Q: What are the starting sequences, and how does the binder sit?

The target, an NlpC/P60 domain-containing protein from Sphingomonadales: MAPHDGTIGHAIAAAAARLLGARFRLHGRNPATGLDCVGVVACAFAGAGISLELPQGYHLRNASISGFVRMIEGSALRQAATPIKPGDVILVVPGPAQHHLLVAENGQSFIHAHASLRKVVRATGALPWPIDMIWRFDRKFEPKEIRTWRR

The starting minibinder, 92 residues long: MSRLDEIRLQAQELDEEMAEFLEEIDDRVDENEDNEELNELMDEFDEASMYYYSLFYDIISTGNDADEYVEELDEDRERVEEAIEEIEEFLA

Predicted structure:
């Protein structure tokens, strides 16, 4: 069958959209009690049937961002280029040592945990922050046993 | 100078202060990764910074510079500056 790139990405995006209105909570990983930006990514992927092992309690500082990137790159996510596609995980840099994550619905719509609004929201249009990295799910990097089972 | 221009200028000044601070302490933080008290101070710095930038970009993107929001932004900035001072005192 054709690669699942567009289908799985849409499932991730749809799962992210179901998180809209969840409360913001720093270090939060449960939509019932609150999510931060890492929690939104983890829950969006879980809702699409993909388990990501992301660091617990991590902050997106210079030192912790490299550990976070290693965890992401140890998964089935790989760096991707524009154009942004549904399900892409976007890393932006709002300020010095400030990193923030969004899940793309498409190139003009993003789901993220908004700290000052205290909830998960949809951002539409061009992002106001410089994009540092884009990651995209690539099935060929899933563990071999899982890929065989899922065929 | 418009209120939004003043907010942008204050953000630029904070960006420069934070960048200098982080460069100054980078090795000390790396050498002290296991220090629980320093980690708590850095967490406060990260949290304060996150709230500041989240509100700053909300104000800039909407153009809504009502007094209530500007006052909250000033409080967030002060929280960031206090967090910096506490870390510098700890490392002194």
């Amino acid at each position: 069958m054709a690669p699942h790139d567009g289908t799985i990405g849409h499932a991730i995006a749809a799962a992210a959209a179901r998180l809209l209105g969840a409360r913001f909570r720093l270090h939060g990983r449960n939509p019932a009690t609150g999510l931060d930006c890492v929690g939104v990514v983890a829950c969006a992927f879980a809702g699409a049937g993909i388990s990501l092992e992301l660091p617990q309690g991590y902050h997106l500082r210079n030192a912790s961002i490299s550990g976070f990137v290693r965890m992401i790159e140890g998964s089935a996510l790989r760096q991707a280029a524009t154009p942004i596609k549904p399900g892409d995980v976007i890393l932006v840099v709002p300020g010095p040592a400030q990193h923030h994550l969004l899940v793309a619905e498409n190139g003009q719509s993003f789901i993220h945990a908004h700290a000052s609004l205290r909830k998960v929201v949809r951002a539409t249009g061009a992002l106001p922050w410089p994009i540092d990295m884009i990651w995209r799910f690539d099935r060929k990097f899933e563990p071999k046993e899982i890929r065989t089972w899922r065929r | 100078m418009s209120r939004l221009d003043e907010i942008r200028l204050q953000a630029q000044e904070l960006d420069e202060e934070m960048a200098e601070f982080l460069e100054e302490i980078d090795d000390r933080v790396d050498e002290n990764e296991d220090n629980e008290e320093l980690n708590e101070l850095m967490d406060e710095f990260d949290e304060a910074s996150m709230y500041y930038y989240s509100l700053f970009y909300d104000i800039i993107s909407t153009g809504n510079d009502a007094d209530e929001y500007v006052e909250e932004l000033d409080e967030d900035r002060e929280r960031v500056e206090e967090a910096i001072e506490e870390i510098e005192e700890f490392l002194a």

A: Every structure and effect here is predicted, and none is measured. The binder's second helix supplies most of the interface, running from target H59 and R61, past F24, L26 and Q98, to H114, S116 and W129. Its first helix rests against target P96 and A97.

Q: Binder D46, in helix 2, forms a salt bridge with target R61. How does D46→E affect binding strength?

A: Predicted strength is about the same, so the starting design stays. The longer acid trades the salt bridge for hydrogen bonds to the backbone of target R61 and N62, perhaps an even exchange.

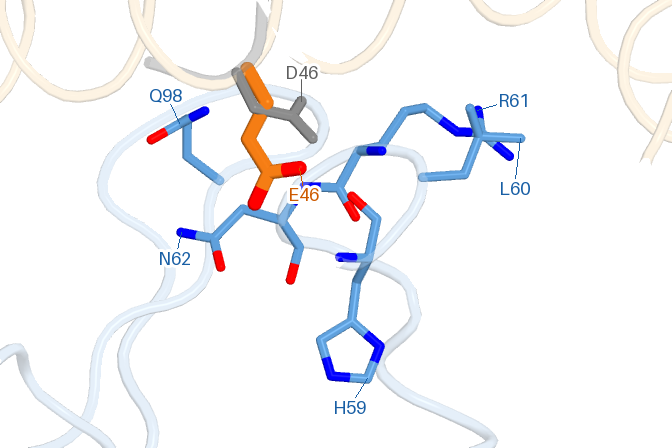
D46→E near target R61 and N62, with the old side chain gray, the new one orange and target residues blue. These views use one predicted model apiece and draw its polar contacts as dashes; the text follows the consensus of the predictions, so the two can differ.

Q: Binder M50, in helix 2, touches target F24, L26 and A115 and has a backbone hydrogen bond with Q98. Is M50→Q tolerated?

A: Yes, predicted affinity improves greatly, and this mutant becomes the working design. Glutamine lies against target N62 and Q98, polar neighbours that may suit its amide. Binder N39 also gains contacts with target Y58 and R61, although the D46 salt bridge goes.

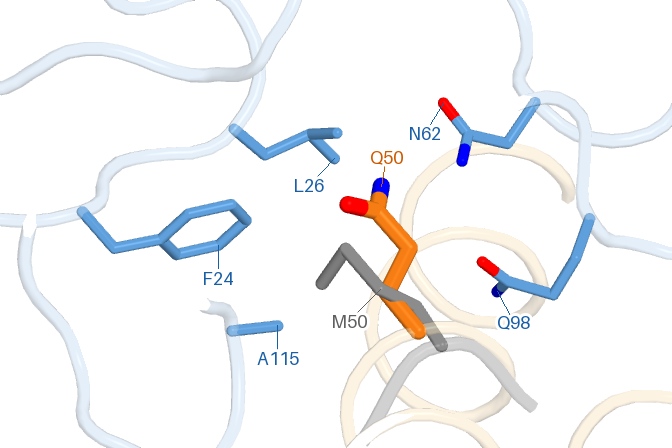
M50→Q with target F24, L26, N62 and Q98.

Q: Binder D46 now touches target L26 and hydrogen-bonds to the N62 backbone. Would D46→E compromise the hold here?

A: Unlikely; the modelled hold barely changes, and D46 stays. Glutamate makes a salt bridge with target R61, but binder N39 loses its contacts with Y58 and R61, possibly cancelling the gain.

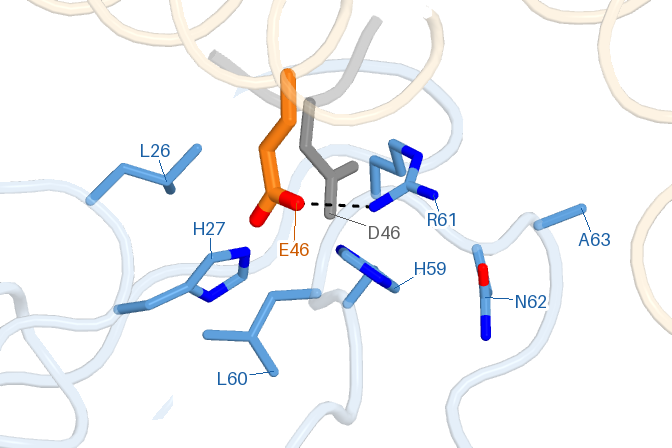
D46→E with target L26, R61 and N62.

Q: Binder D58, in helix 2, hydrogen-bonds to target H114. What does D58→E do to complex formation?

A: It is predicted to be disfavoured. Glutamate only grazes H114, suggesting that the shorter acid has the length this bond needs.

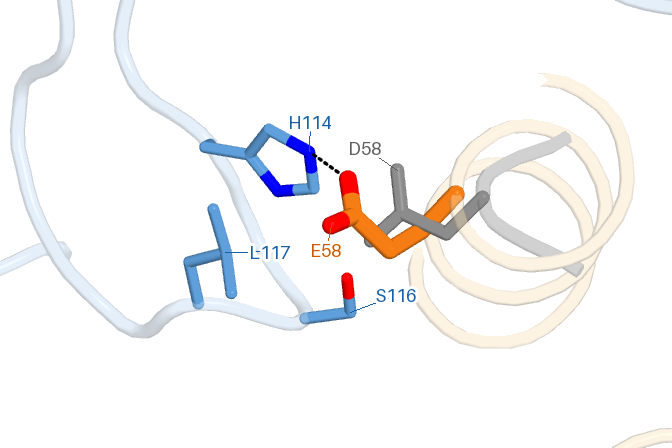
D58→E with target H114 and S116.

Q: Binder L22, in helix 1, touches target A63, P96 and A97. Is L22→F a gain-of-affinity mutation?

A: Yes, predicted affinity improves, and F22 joins the working design. The ring leaves P96 but covers A63 and A97, small residues that may leave room for a broad hydrophobic group. Binder D46 regains its salt bridge, and binder M18 and S49 engage target Q98.

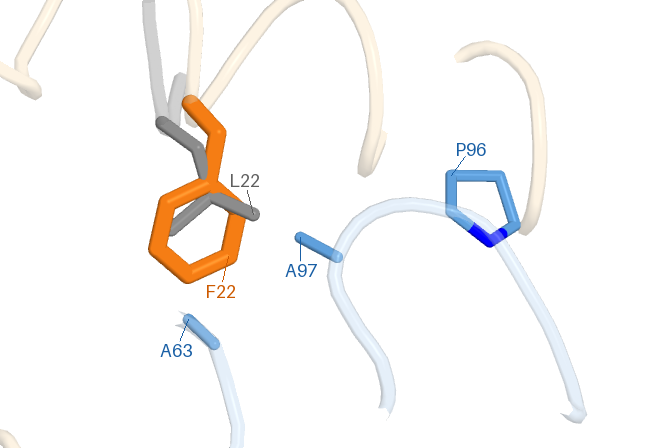
L22→F with target A63, P96 and A97.

Q: With F22 present, binder D46 touches target L26 and pairs with R61. Would D46→E hurt the grip?

A: Yes, it is expected to weaken binding. Glutamate hydrogen-bonds to target H59 and still touches R61, but without the salt bridge. Binder N39 and M42 lose interactions with R61 too, so the extra length may unsettle this cluster.

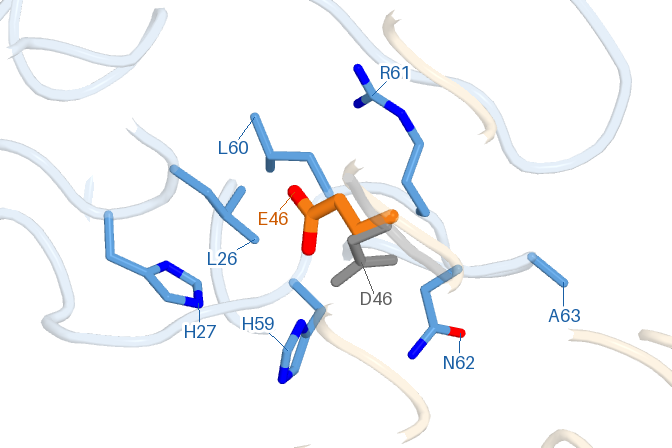
D46→E with target L26, H59 and R61.

Q: Binder F22 lies against target A63 and A97. What is the impact of F22→I?

A: Computed binding strength is essentially unaffected, and F22 stays. Isoleucine retains only A97, so a ring seems dispensable. The contacts do not explain why it matches phenylalanine when leucine falls short.

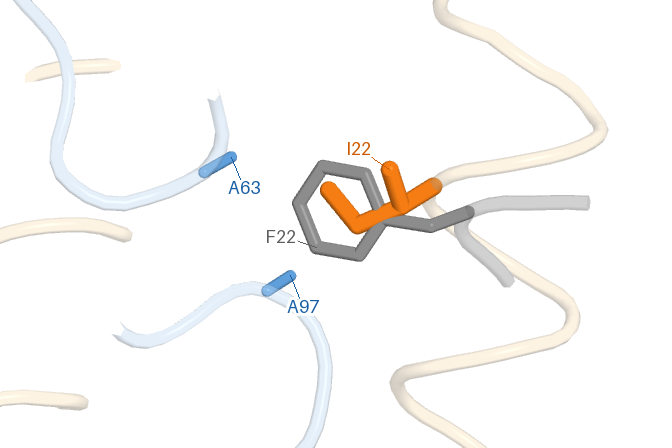
F22→I with target A63 and A97.

Q: Binder D15, in helix 1, rests against target P96. Is D15→N tolerated without loss of affinity?

A: No, predicted affinity drops sharply. Asparagine still touches P96, but the contacts from binder M18 to target Q98 and from D46's charge to R61 disappear. Losing the negative charge may matter, though the local contact does not show why.

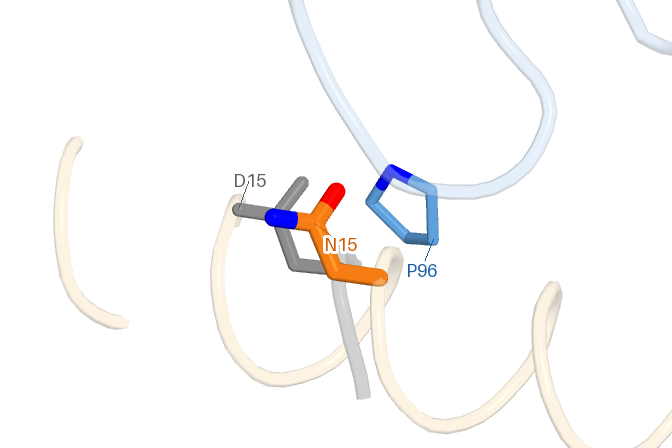
D15→N beside target P96.

Q: Binder E72, in helix 3, only brushes target S116. Would E72→D compromise the hold?

A: Yes, severely, according to the prediction. Aspartate makes no lasting target contact, and binder F22 loses target A63. Such small changes hardly explain the result; aspartate's lower helix propensity might contribute.

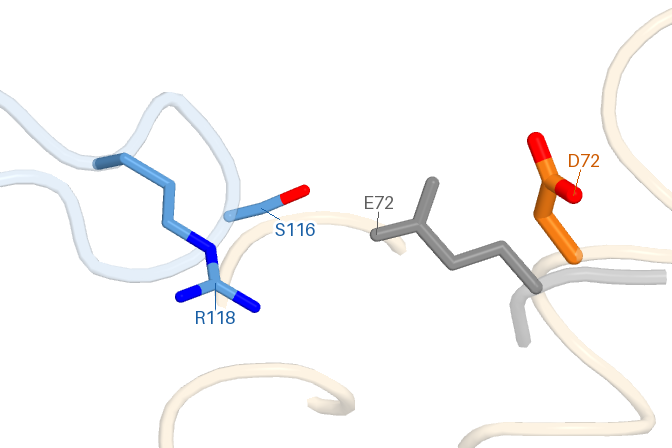
E72→D with target S116 and R118.

Q: Binder Y57, in helix 2, touches target P94 and W129 and hydrogen-bonds to the P94 backbone. What is the forecast for Y57→W?

A: Complex formation is predicted to be favoured, and W57 enters the working design. Tryptophan keeps the same contacts, hydrogen bond included. Its larger ring may cover the proline and the target's tryptophan more fully.

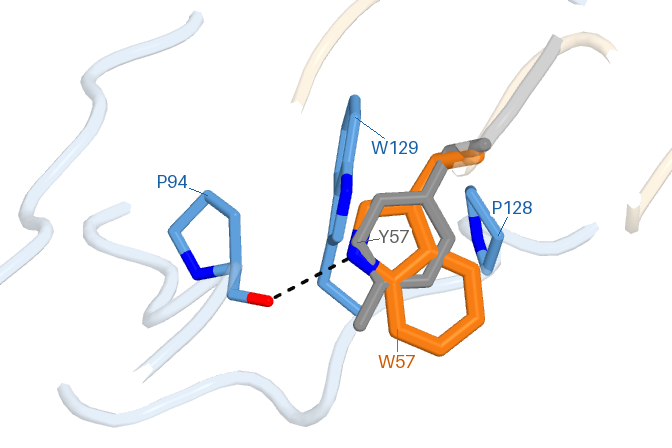
Y57→W with target P94, P128 and W129.

Q: Binder S61, in helix 2, makes glancing contact with target P128. Does S61→M gain affinity?

A: No, it reduces predicted affinity. Methionine settles against P128, so the contacts do not explain the loss. An added contact need not be an improvement.

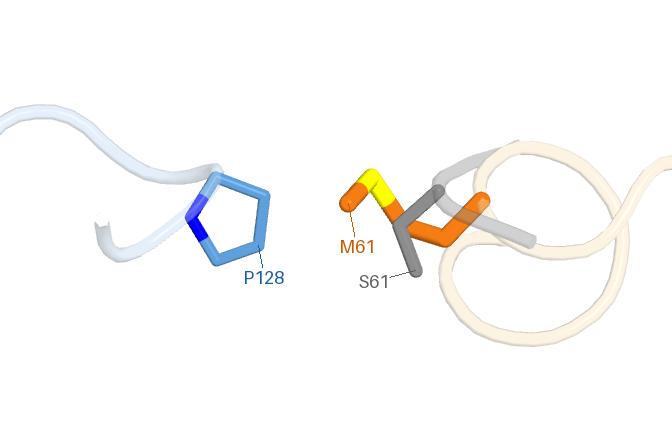
S61→M beside target P128.

Q: Binder S54, in helix 2, hydrogen-bonds to the backbone of target S116. Would S54→L hurt the grip?

A: Yes, predicted binding is far weaker. No reliable bound arrangement emerges, so there are no new contacts to describe. Leucine lacks the hydroxyl and is probably too bulky this close to the target backbone.

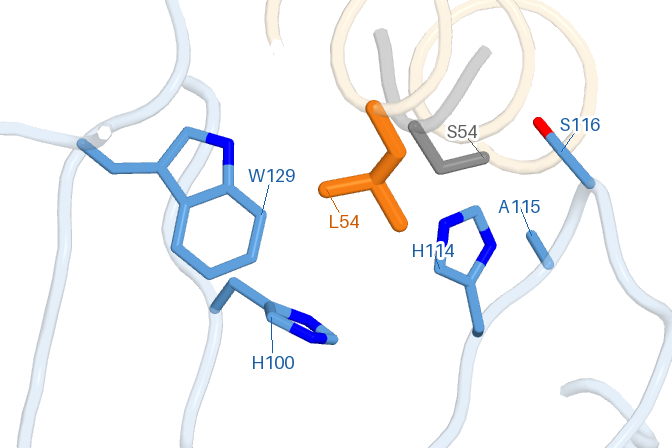
S54→L with target H114, A115 and S116.

Q: Binder Q50 lies against target N62. How does Q50→D affect binding strength?

A: Predicted strength falls steeply. Aspartate touches target F24 instead, and binder N39 loses contacts with Y58 and the R61 backbone. A short, charged group probably suits that hydrophobic neighbour poorly, whereas glutamine offers both reach and neutral polarity.

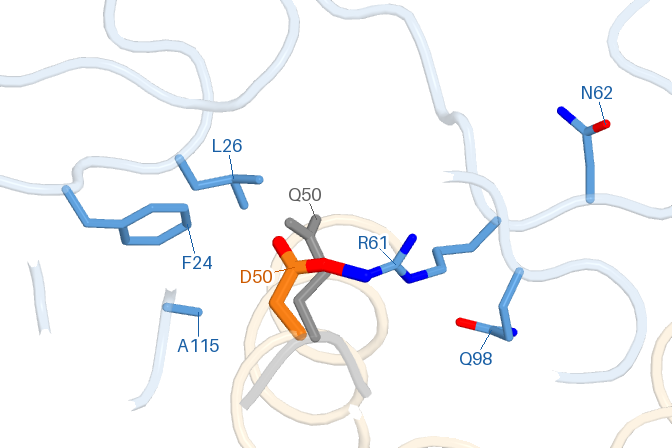
Q50→D with target F24, N62 and Q98.

Q: Back at binder D15, against target P96, is D15→M tolerated?

A: No, much of the predicted affinity is lost. Methionine still touches P96, but binder M18 and S49 lose interactions with target Q98, and the D46 salt bridge breaks. Both replacements remove the charge, which hints that it matters indirectly.

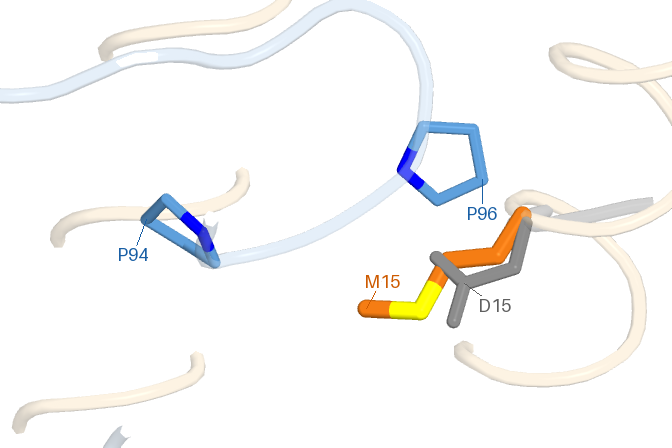
D15→M with target P94 and P96.

Q: Binder Y51, in helix 2, touches target F24, A115 and R118, hydrogen-bonding to the last. Would Y51→D compromise the hold?

A: Yes, the modelled hold loosens. Aspartate forms a salt bridge with R118 but gives up F24 and A115. The charge pair apparently cannot replace the ring's packing.

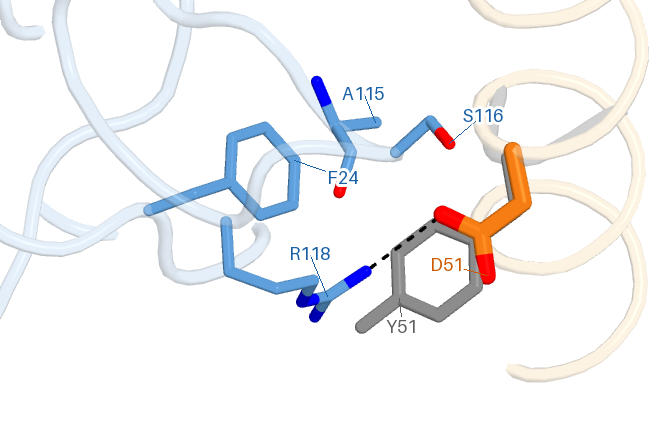
Y51→D with target F24, A115 and R118.

Q: Binder L55, in helix 2, just grazes target S116. What does L55→A do to complex formation?

A: It is predicted to be disfavoured. Alanine grazes S116 too, so direct contact explains little. Binder M18 and N39 lose interactions elsewhere, and leucine may help support the binder's own fold.

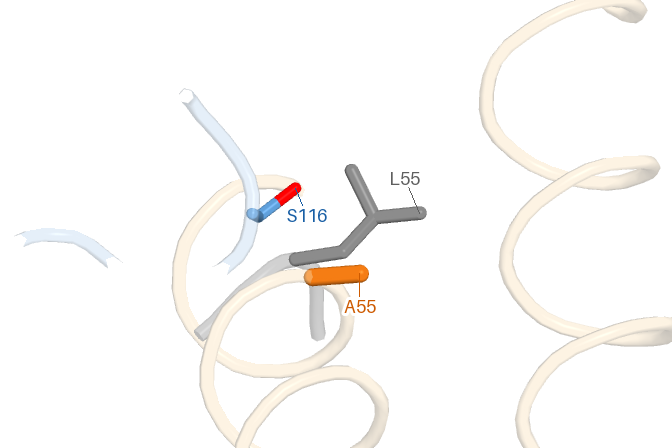
L55→A beside target S116.

Q: Returning to binder S54 and its hydrogen bond to the target S116 backbone, is S54→N a gain?

A: No, predicted affinity is greatly reduced. Asparagine touches target H114 and bonds to the A115 backbone instead, while binder Q50 loses N62 and Y51 loses F24. The larger polar group seems to displace its neighbours.

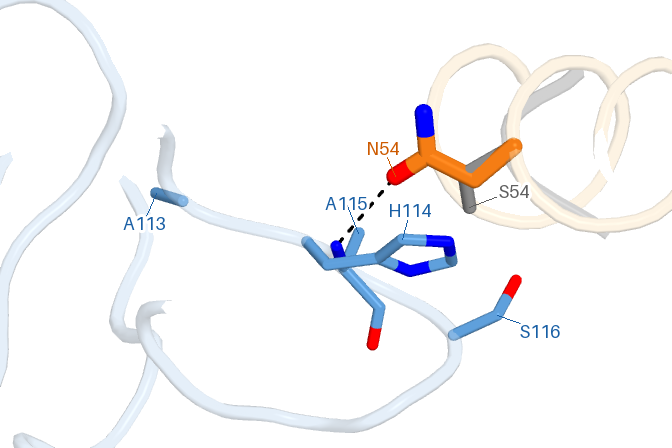
S54→N with target H114, A115 and S116.

Q: And would S54→A, at that same hydrogen-bonding serine, hurt the grip?

A: Yes, it is expected to weaken binding greatly. Alanine fits against target S116 but cannot make the side-chain hydrogen bond. Together, these mutants suggest that the position needs both small size and a hydroxyl.

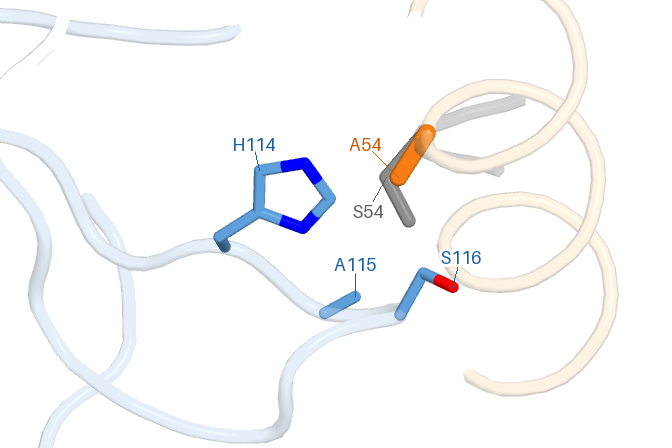
S54→A with target H114, A115 and S116.

Q: Which design comes out best?

A: The one carrying M50→Q + L22→F + Y57→W. It is predicted to bind far better than the start, with a confidently modelled interface.

Its sequence: MSRLDEIRLQAQELDEEMAEFFEEIDDRVDENEDNEELNELMDEFDEASQYYYSLFWDIISTGNDADEYVEELDEDRERVEEAIEEIEEFLA

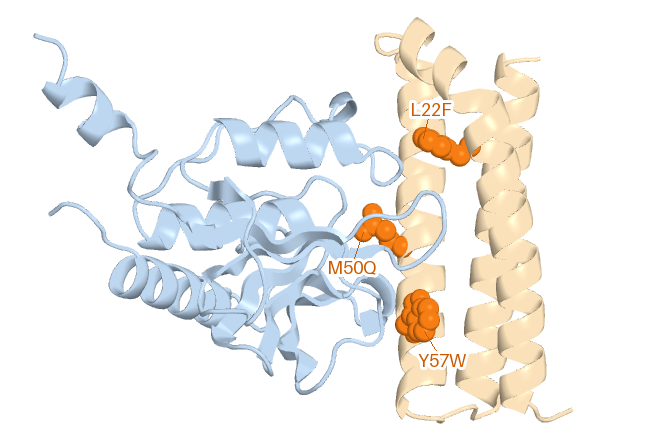
The final complex, with the target pale blue, the binder pale orange and the side chains changed from the start as orange spheres.

Q: What does this target want from a binder?

A: The predictions favor a helix with closely matched polar groups: serine at binder position 54 for the target S116 backbone, neutral glutamine at 50 beside N62, and aspartate at 58 for H114. Aspartate at 46 pairs with target R61, which binder N39, M42 and D43 also engage; glutamate there is at best equivalent.

They also favor tryptophan at binder 57 against target P94 and W129, tyrosine at 51 against F24, A115 and R118, and phenylalanine or isoleucine at 22 against A97. Binder D15, L55 and E72 are best retained despite their modest contacts.

The changes to avoid are enlarging binder S54 or removing its hydroxyl, putting aspartate at 50 or 51, lengthening D58, neutralising D15, and placing methionine at 61.